# Design review: a minibinder against a bacterial DUF2190 family protein

Target, a bacterial DUF2190 family protein: MSAKYWQRGETIDYTPTDDLANGDVVDLATRIGVAGNDIPAGETGAVHVVGVFEIPKATGAVTVGQALYWDKAAENITTAAGSSPANTPAGWAVAAAGSSDATVLVKLLG

Starting binder and first template: SSPQDRREAEMMRRLMEAVLRTNTNPAAQAFIRARYERQMRRVERGSPSAIRWFRSRLRRFERRQQ

Folding the sequences together gives this model.
């Protein structure tokens, strides 16, 4: 058997190394998720990897479809891919946001 | 409160301020501050999960200082 269907994959089981609170962005290296509840370090919990989430954003206008990145240090979404270190791909914008708007609606990469 | 409690409270505020300095969007800063202050209030009430949450973030912050 080369591959077997496992689950729809809207959430994954995830065991974090640091404590997570409900709604925390989870940096998965090549994409992000969002914790579905409080998840203690070393315990397994559900992390959303599909969906549209409202997340604080950096200054800068955002257009529909624009690629978005998670800036771990600033704890917000940015349009900059960054370098040293690179920001983590988060998804893309499903709605426009003005330069000084507080948040952006991010469709996760799934 | 113990000397350890006072040190942790100071470090939590320093962590919040570091994040806010990195984030230059005032509207986003308000959301981030509200989240941190909510967790700080939970710590003041003795919430074990809030204490663990802050300790995890402090470890991450300390790693960035290296």
């Amino acid at each position: 058997m080369s591959a077997k269907y496992w689950q729809r994959g809207e959430t994954i089981d995830y065991t974090p190394t640091d404590d997570l609170a409900n709604g925390d962005v989870v940096d998965l290296a090549t994409r992000i998720g969002v914790a579905g509840n409080d998840i203690p370090a070393g315990e397994t919990g559900a992390v959303h990897v599909v969906g549209v989430f409202e997340i604080p954003k950096a200054t800068g206008a955002v257009t529909v479809g624009q690629a978005l990145y998670w800036d771990k240090a600033a704890e917000n979404i940015t349009t900059a891919a960054g370098s040293s270190p690179a920001n983590t791909p988060a998804g893309w914008a499903v709605a426009a946001a003005g330069s000084s708007d507080a948040t952006v609606l991010v469709k996760l990469l799934g | 409160s113990s000397p350890q409690d006072r040190r942790e409270a100071e470090m939590m505020r320093r962590l919040m301020e570091a994040v806010l300095r990195t984030n230059t969007n005032p509207a986003a800063q308000a959301f981030i501050r509200a989240r941190y202050e909510r967790q700080m209030r939970r710590v003041e009430r003795g919430s074990p999960s809030a204490i663990r949450w802050f300790r995890s973030r402090l470890r991450r912050f300390e790693r960035r200082q290296q």

All structures and binding outcomes here are computed predictions, and none comes from an assay.

## 1. R64A

Next to the template, the R64A design is predicted to bind about equally well. Binder R64, in helix 3, only grazes target A73, and alanine makes no lasting contact, so the long side chain appears to contribute little. The template is unchanged.

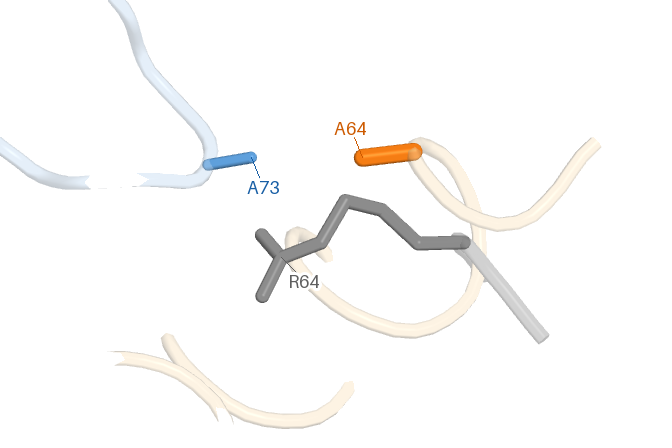
R64A beside target A73, with the old side chain in gray, the new one in orange and the target in blue. Dashes in these pictures mark polar contacts in a single prediction; the text counts only contacts that most of the models share.

## 2. A27L

With A27L in place, predicted binding falls. Binder A27, in helix 2, rests against target A102, and leucine may be too bulky for so close an approach. The design cannot be placed reliably on the target, so crowding remains an inference. A27 stays.

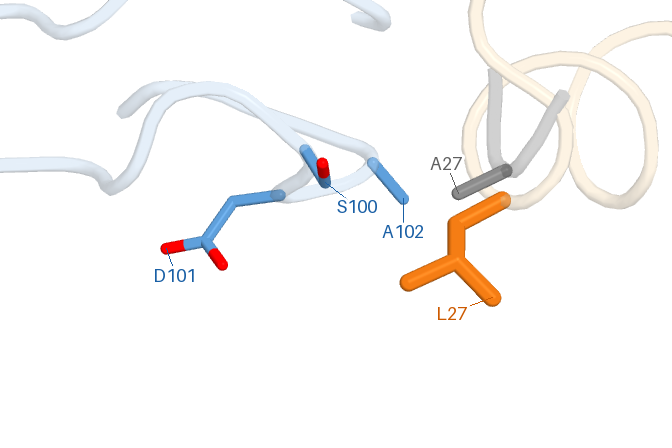
A27L beside target S100, D101 and A102.

## 3. I32L+S56R

Introducing I32L+S56R decreases the binder's expected affinity. In the template, helix 2 residue I32 lies against target P56, while helix 3 residue S56 meets target D18 and hydrogen-bonds to the backbone and side chain of target D19. The new binding mode is uncertain. Arginine suits the local charge but may be too long to replace serine's bonds, and leucine may fit the proline differently. Either could be responsible, and neither is kept.

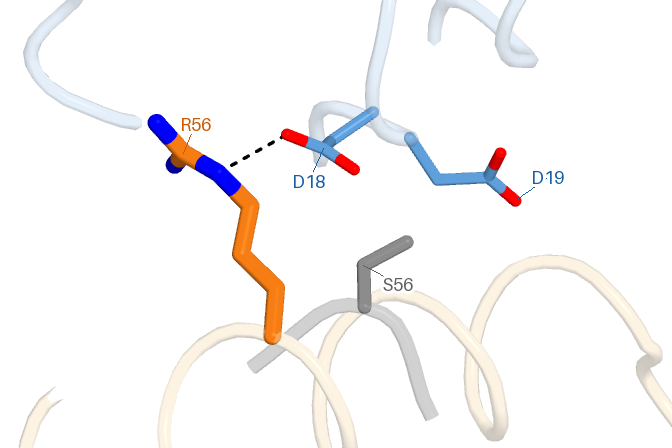
S56R beside target D18 and D19.

## 4. N23F

N23F is predicted to leave the binder far less able to bind. Binder N23, in the loop after helix 1, hydrogen-bonds to target N76. Phenylalanine cannot make that bond and adds a ring that the site probably cannot house. No dependable complex emerges, and N23 stays.

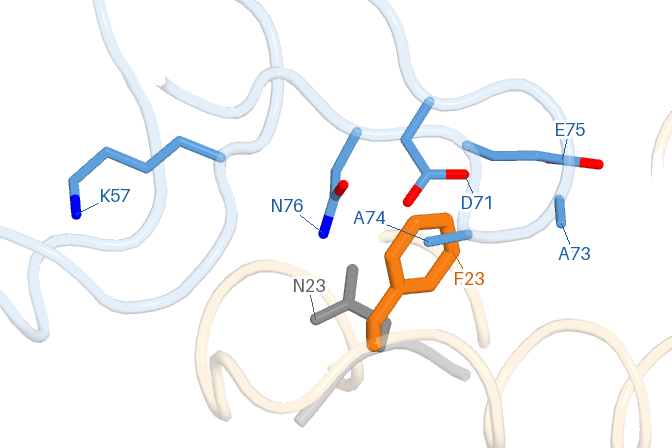
N23F laid onto the template's pose, near target K57, A74, E75 and N76.

## 5. N23Q+T24D

Compared with the template, N23Q+T24D is modelled to bind about as well. In the binder loop, Q23 keeps the hydrogen bond to target N76 and adds one to the backbone of target A74. Binder D24 packs and hydrogen-bonds with target T59, which threonine only brushes. Meanwhile, binder T22 loses contact with target A73, so gains and losses may cancel. The pair is not carried forward.

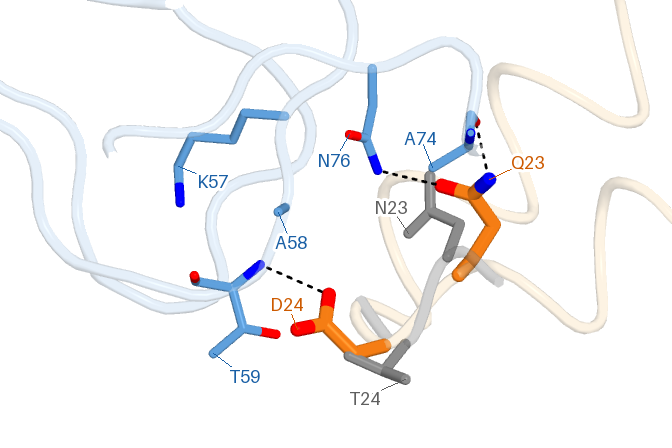
N23Q+T24D with target T59, A74 and N76.

## 6. R57E

With R57E in place, computed binding falls sharply. Binder R57, in helix 3, forms salt bridges with target D24 and E75. Glutamate would face these acids with a like charge, so repulsion is the likely cause, although the resulting geometry is unresolved. R57 stays.

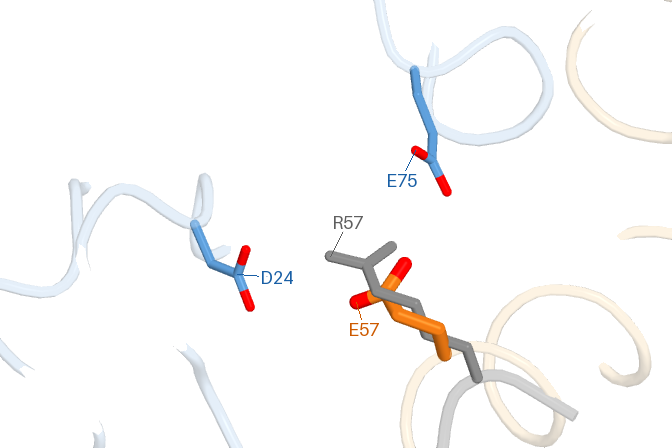
R57E facing target D24 and E75.

## 7. F31I+Q39F

Introducing F31I+Q39F into helix 2 greatly decreases predicted affinity. Binder F31 lies across target A102 and T103, whereas binder Q39 hardly reaches target A21. Isoleucine may cover less surface than the ring, or the new phenylalanine may obstruct docking. There is no trustworthy model of the complex to separate these explanations, and both mutations are dropped.

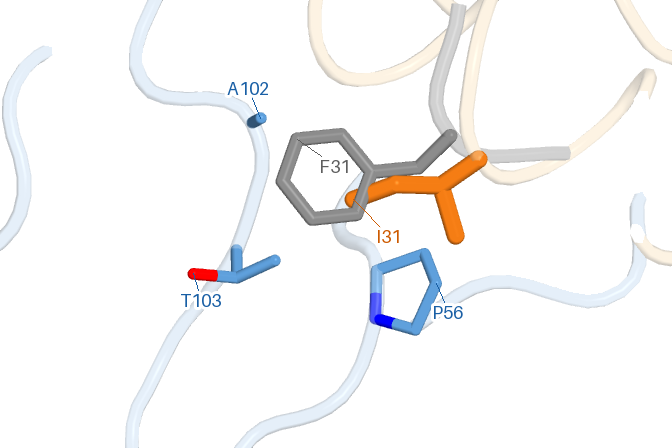
F31I near target P56, A102 and T103.

## 8. S56N

S56N is expected to leave the binder about as able to bind as before. Like serine, asparagine touches target D18 and hydrogen-bonds to target D19, though the bond to the D19 backbone is lost. Another compact polar residue thus seems acceptable here. The template keeps S56.

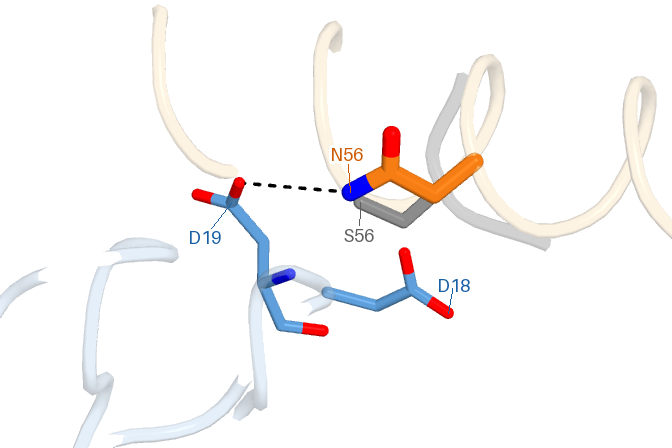
S56N beside target D18 and D19.

## 9. W53H

Next to the template, the W53H design is predicted to bind worse. Binder W53, in helix 3, covers target L20 and A21 and hydrogen-bonds to target D24. Histidine can also donate a hydrogen bond, but its smaller ring probably cannot do both jobs, and its placement is uncertain. W53 stays.

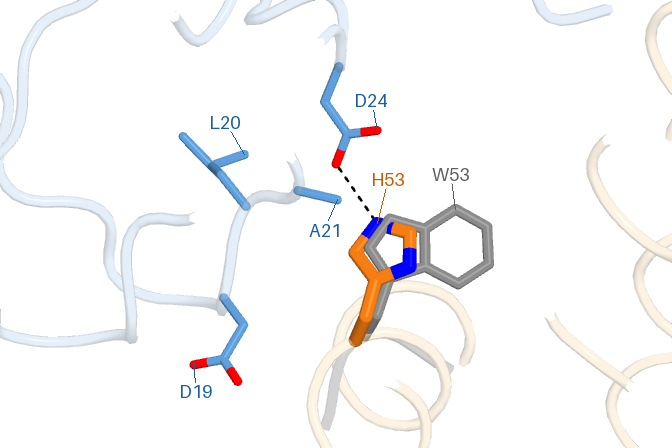
W53H with target D19, L20, A21 and D24.

## 10. N25F

With N25F in place, modelled binding drops steeply. Binder loop residue N25 hydrogen-bonds to the backbone of target K57 and D101 while nestling against target A58 and T59. A large nonpolar ring would forfeit those bonds and probably overfill the space. The design finds no convincing fit and is set aside.

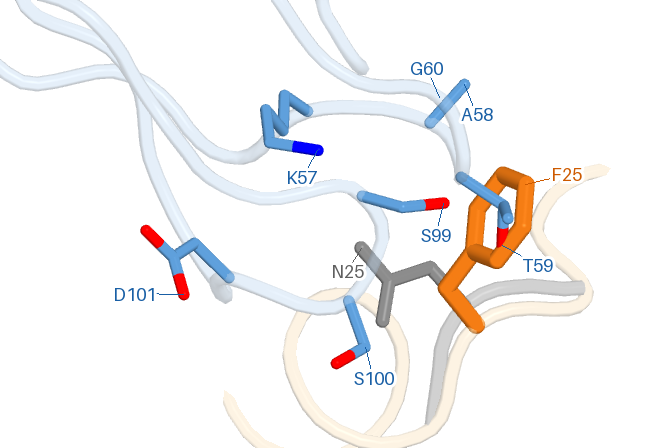
N25F laid onto the template's pose, among target K57, A58, T59 and D101.

## 11. R64D

Introducing R64D leaves predicted affinity essentially unchanged. Arginine's glancing contact with target A73 disappears, and aspartate finds no stable partner. Since alanine is also tolerated, charge seems to matter little at this position. The mutation is not kept.

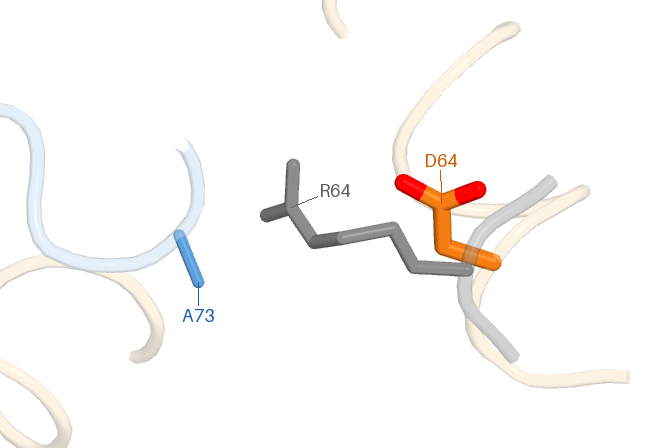
R64D beside target A73.

## 12. R42K+R57V

R42K+R57V is predicted to leave the binder much less able to bind. Binder R42, in helix 2, only skims target D38, and lysine preserves its charge. Valine, however, cannot replace the salt bridges from binder R57 to target D24 and E75. Given design 6, R57V is the likelier cause, but it is not tested alone and the complex is poorly defined. Both arginines stay.

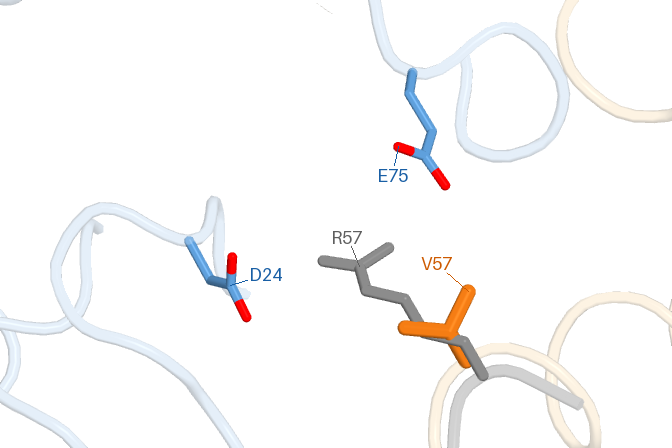
R57V laid onto the template's pose, facing target D24 and E75.

## 13. T24D+R63E

Set against the template, T24D+R63E is computed to bind better. Where threonine makes only slight contact, binder D24 sits against target T59 and hydrogen-bonds to its backbone and side chain. Binder position 63, in helix 3, has no persistent contact before or after. Elsewhere, binder A28 settles onto target P56, and binder R57 loses its salt bridge to target E75.

The new bonds are a plausible explanation, but T24D brings no net gain alongside N23Q in design 5, so credit belongs to the pair. This design becomes the template.

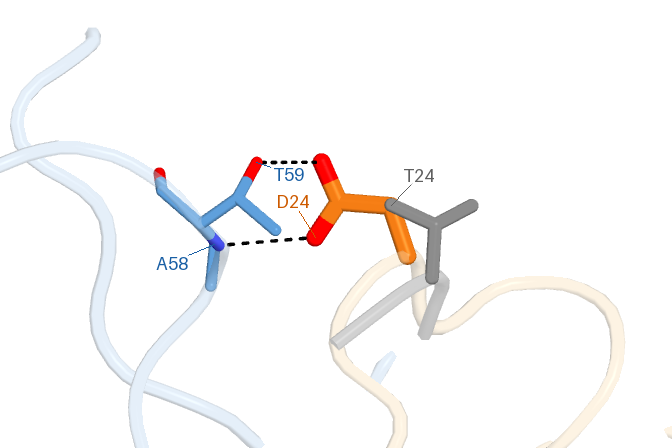
T24D beside target A58 and T59.

## 14. A27G

With A27G in place, predicted binding rises. Glycine retains only a trace of alanine's contact with target A102, and binder I32 comes off target P56, so the contacts do not explain the gain. Together with A27L, the result suggests that less bulk is better here. G27 joins the template.

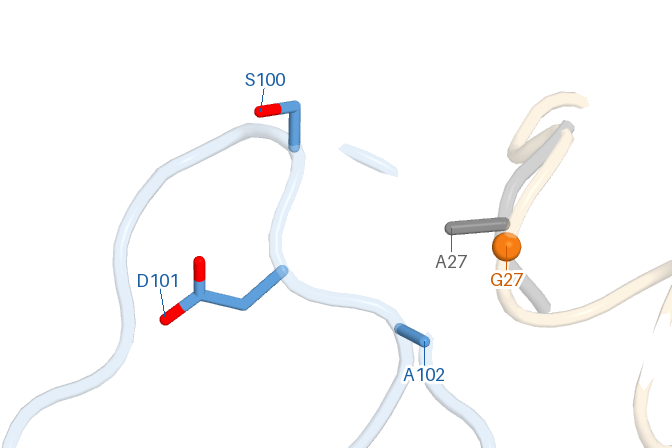
A27G beside target S100, D101 and A102.

## 15. S49F

Introducing S49F increases the binder's expected affinity. Binder S49, in helix 3, scarcely meets target D38, whereas phenylalanine spreads over target D19, L20, A21, D38 and P40. The ring probably buries surface that serine leaves open. Binder W53 also gains contact with target D19, while binder N23 loses its hydrogen bond to target N76. F49 is carried forward.

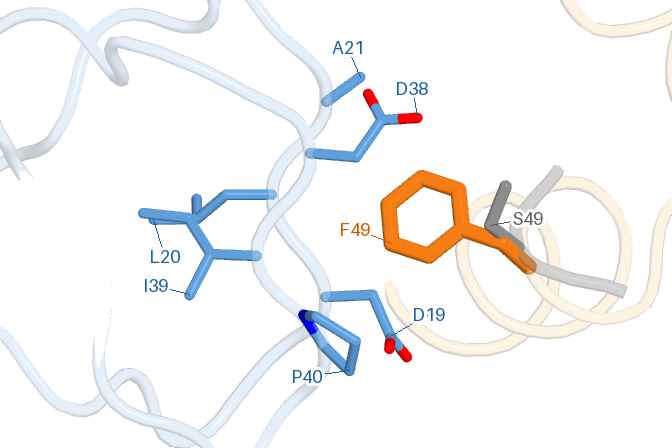
S49F with target D19, L20, A21, D38 and P40.

## 16. D24M+F49M

D24M+F49M is modelled to leave the binder less able to bind. Binder M24 gives up aspartate's hydrogen bonds and only brushes target T59. Binder M49 still meets target D19, L20 and D38 but lacks the ring's contact with A21 and P40. Binder N23 trades a bond to the target A74 backbone for one to target N76, and binder I32 leaves target E75. Either mutation could account for the decline, and the template keeps D24 and F49.

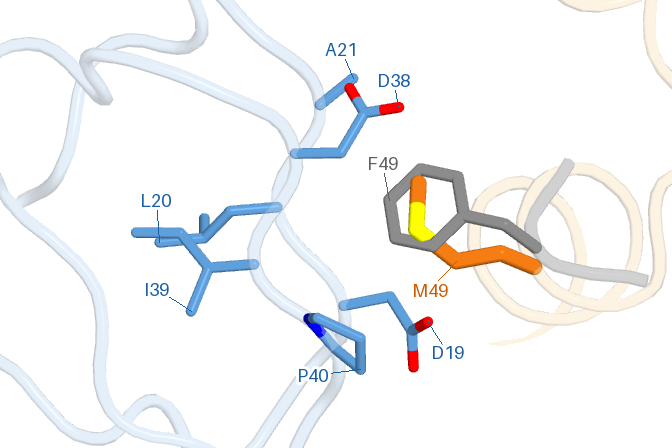
F49M with target D19, L20, A21, D38 and P40.

## 17. R64L

Next to the template, the R64L design is predicted to bind better. Leucine lies against target K72 and A73, where arginine only grazes A73. Binder N23 regains its hydrogen bond to target N76, as does binder S56 to the target D19 backbone. Since alanine and aspartate make no difference in the earlier template, the gain probably reflects added nonpolar packing more than the removal of arginine. L64 is kept.

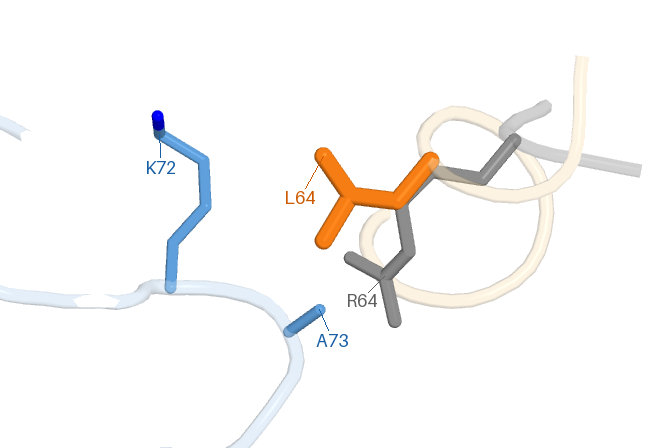
R64L beside target K72 and A73.

## The best design

Design 17 ranks highest. It carries T24D+A27G+S49F+R63E+R64L and is predicted to bind far better than the starting binder, with a confidently modelled interface.

Final sequence: SSPQDRREAEMMRRLMEAVLRTNDNPGAQAFIRARYERQMRRVERGSPFAIRWFRSRLRRFEELQQ

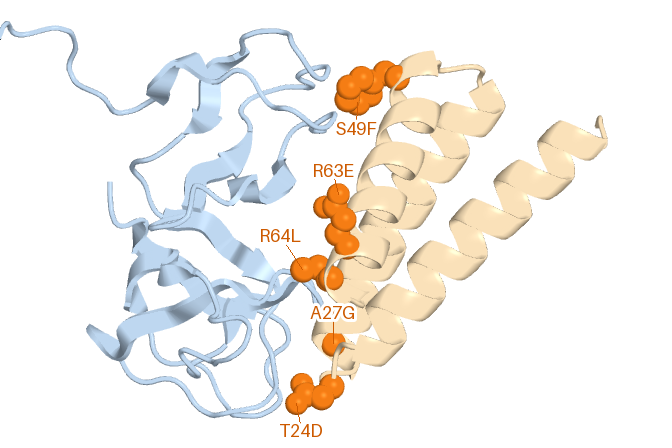
The final complex, with the target in pale blue, the binder in pale orange and side chains that differ from the start as orange spheres.

## What this target wants from a binder

The predictions favor positive charge opposite the target's acids, above all binder R57 against target D24 and E75. In the final model, binder R35, R42, R52 and R59 also form salt bridges with target D24, D38, D19 and D18, respectively, although none is tested alone.

In the binder loop, they favor compact hydrogen-bonding side chains: N23 toward target A74 and N76, D24 toward target T59, and N25 toward the backbone of target K57 and D101. Serine or asparagine suits binder position 56, beside target D19.

For packing, they favor aromatic rings at binder positions 49 and 53 over target L20 and A21, leucine at 64 against target K72 and A73, and glycine at 27 beside target A102. Binder F31 and I32 are reasonable to retain, though they are changed only in paired mutations.

The predictions argue against phenylalanine at binder position 23 or 25, added bulk at 27, a smaller ring at 53, and loss of the positive charge at 57.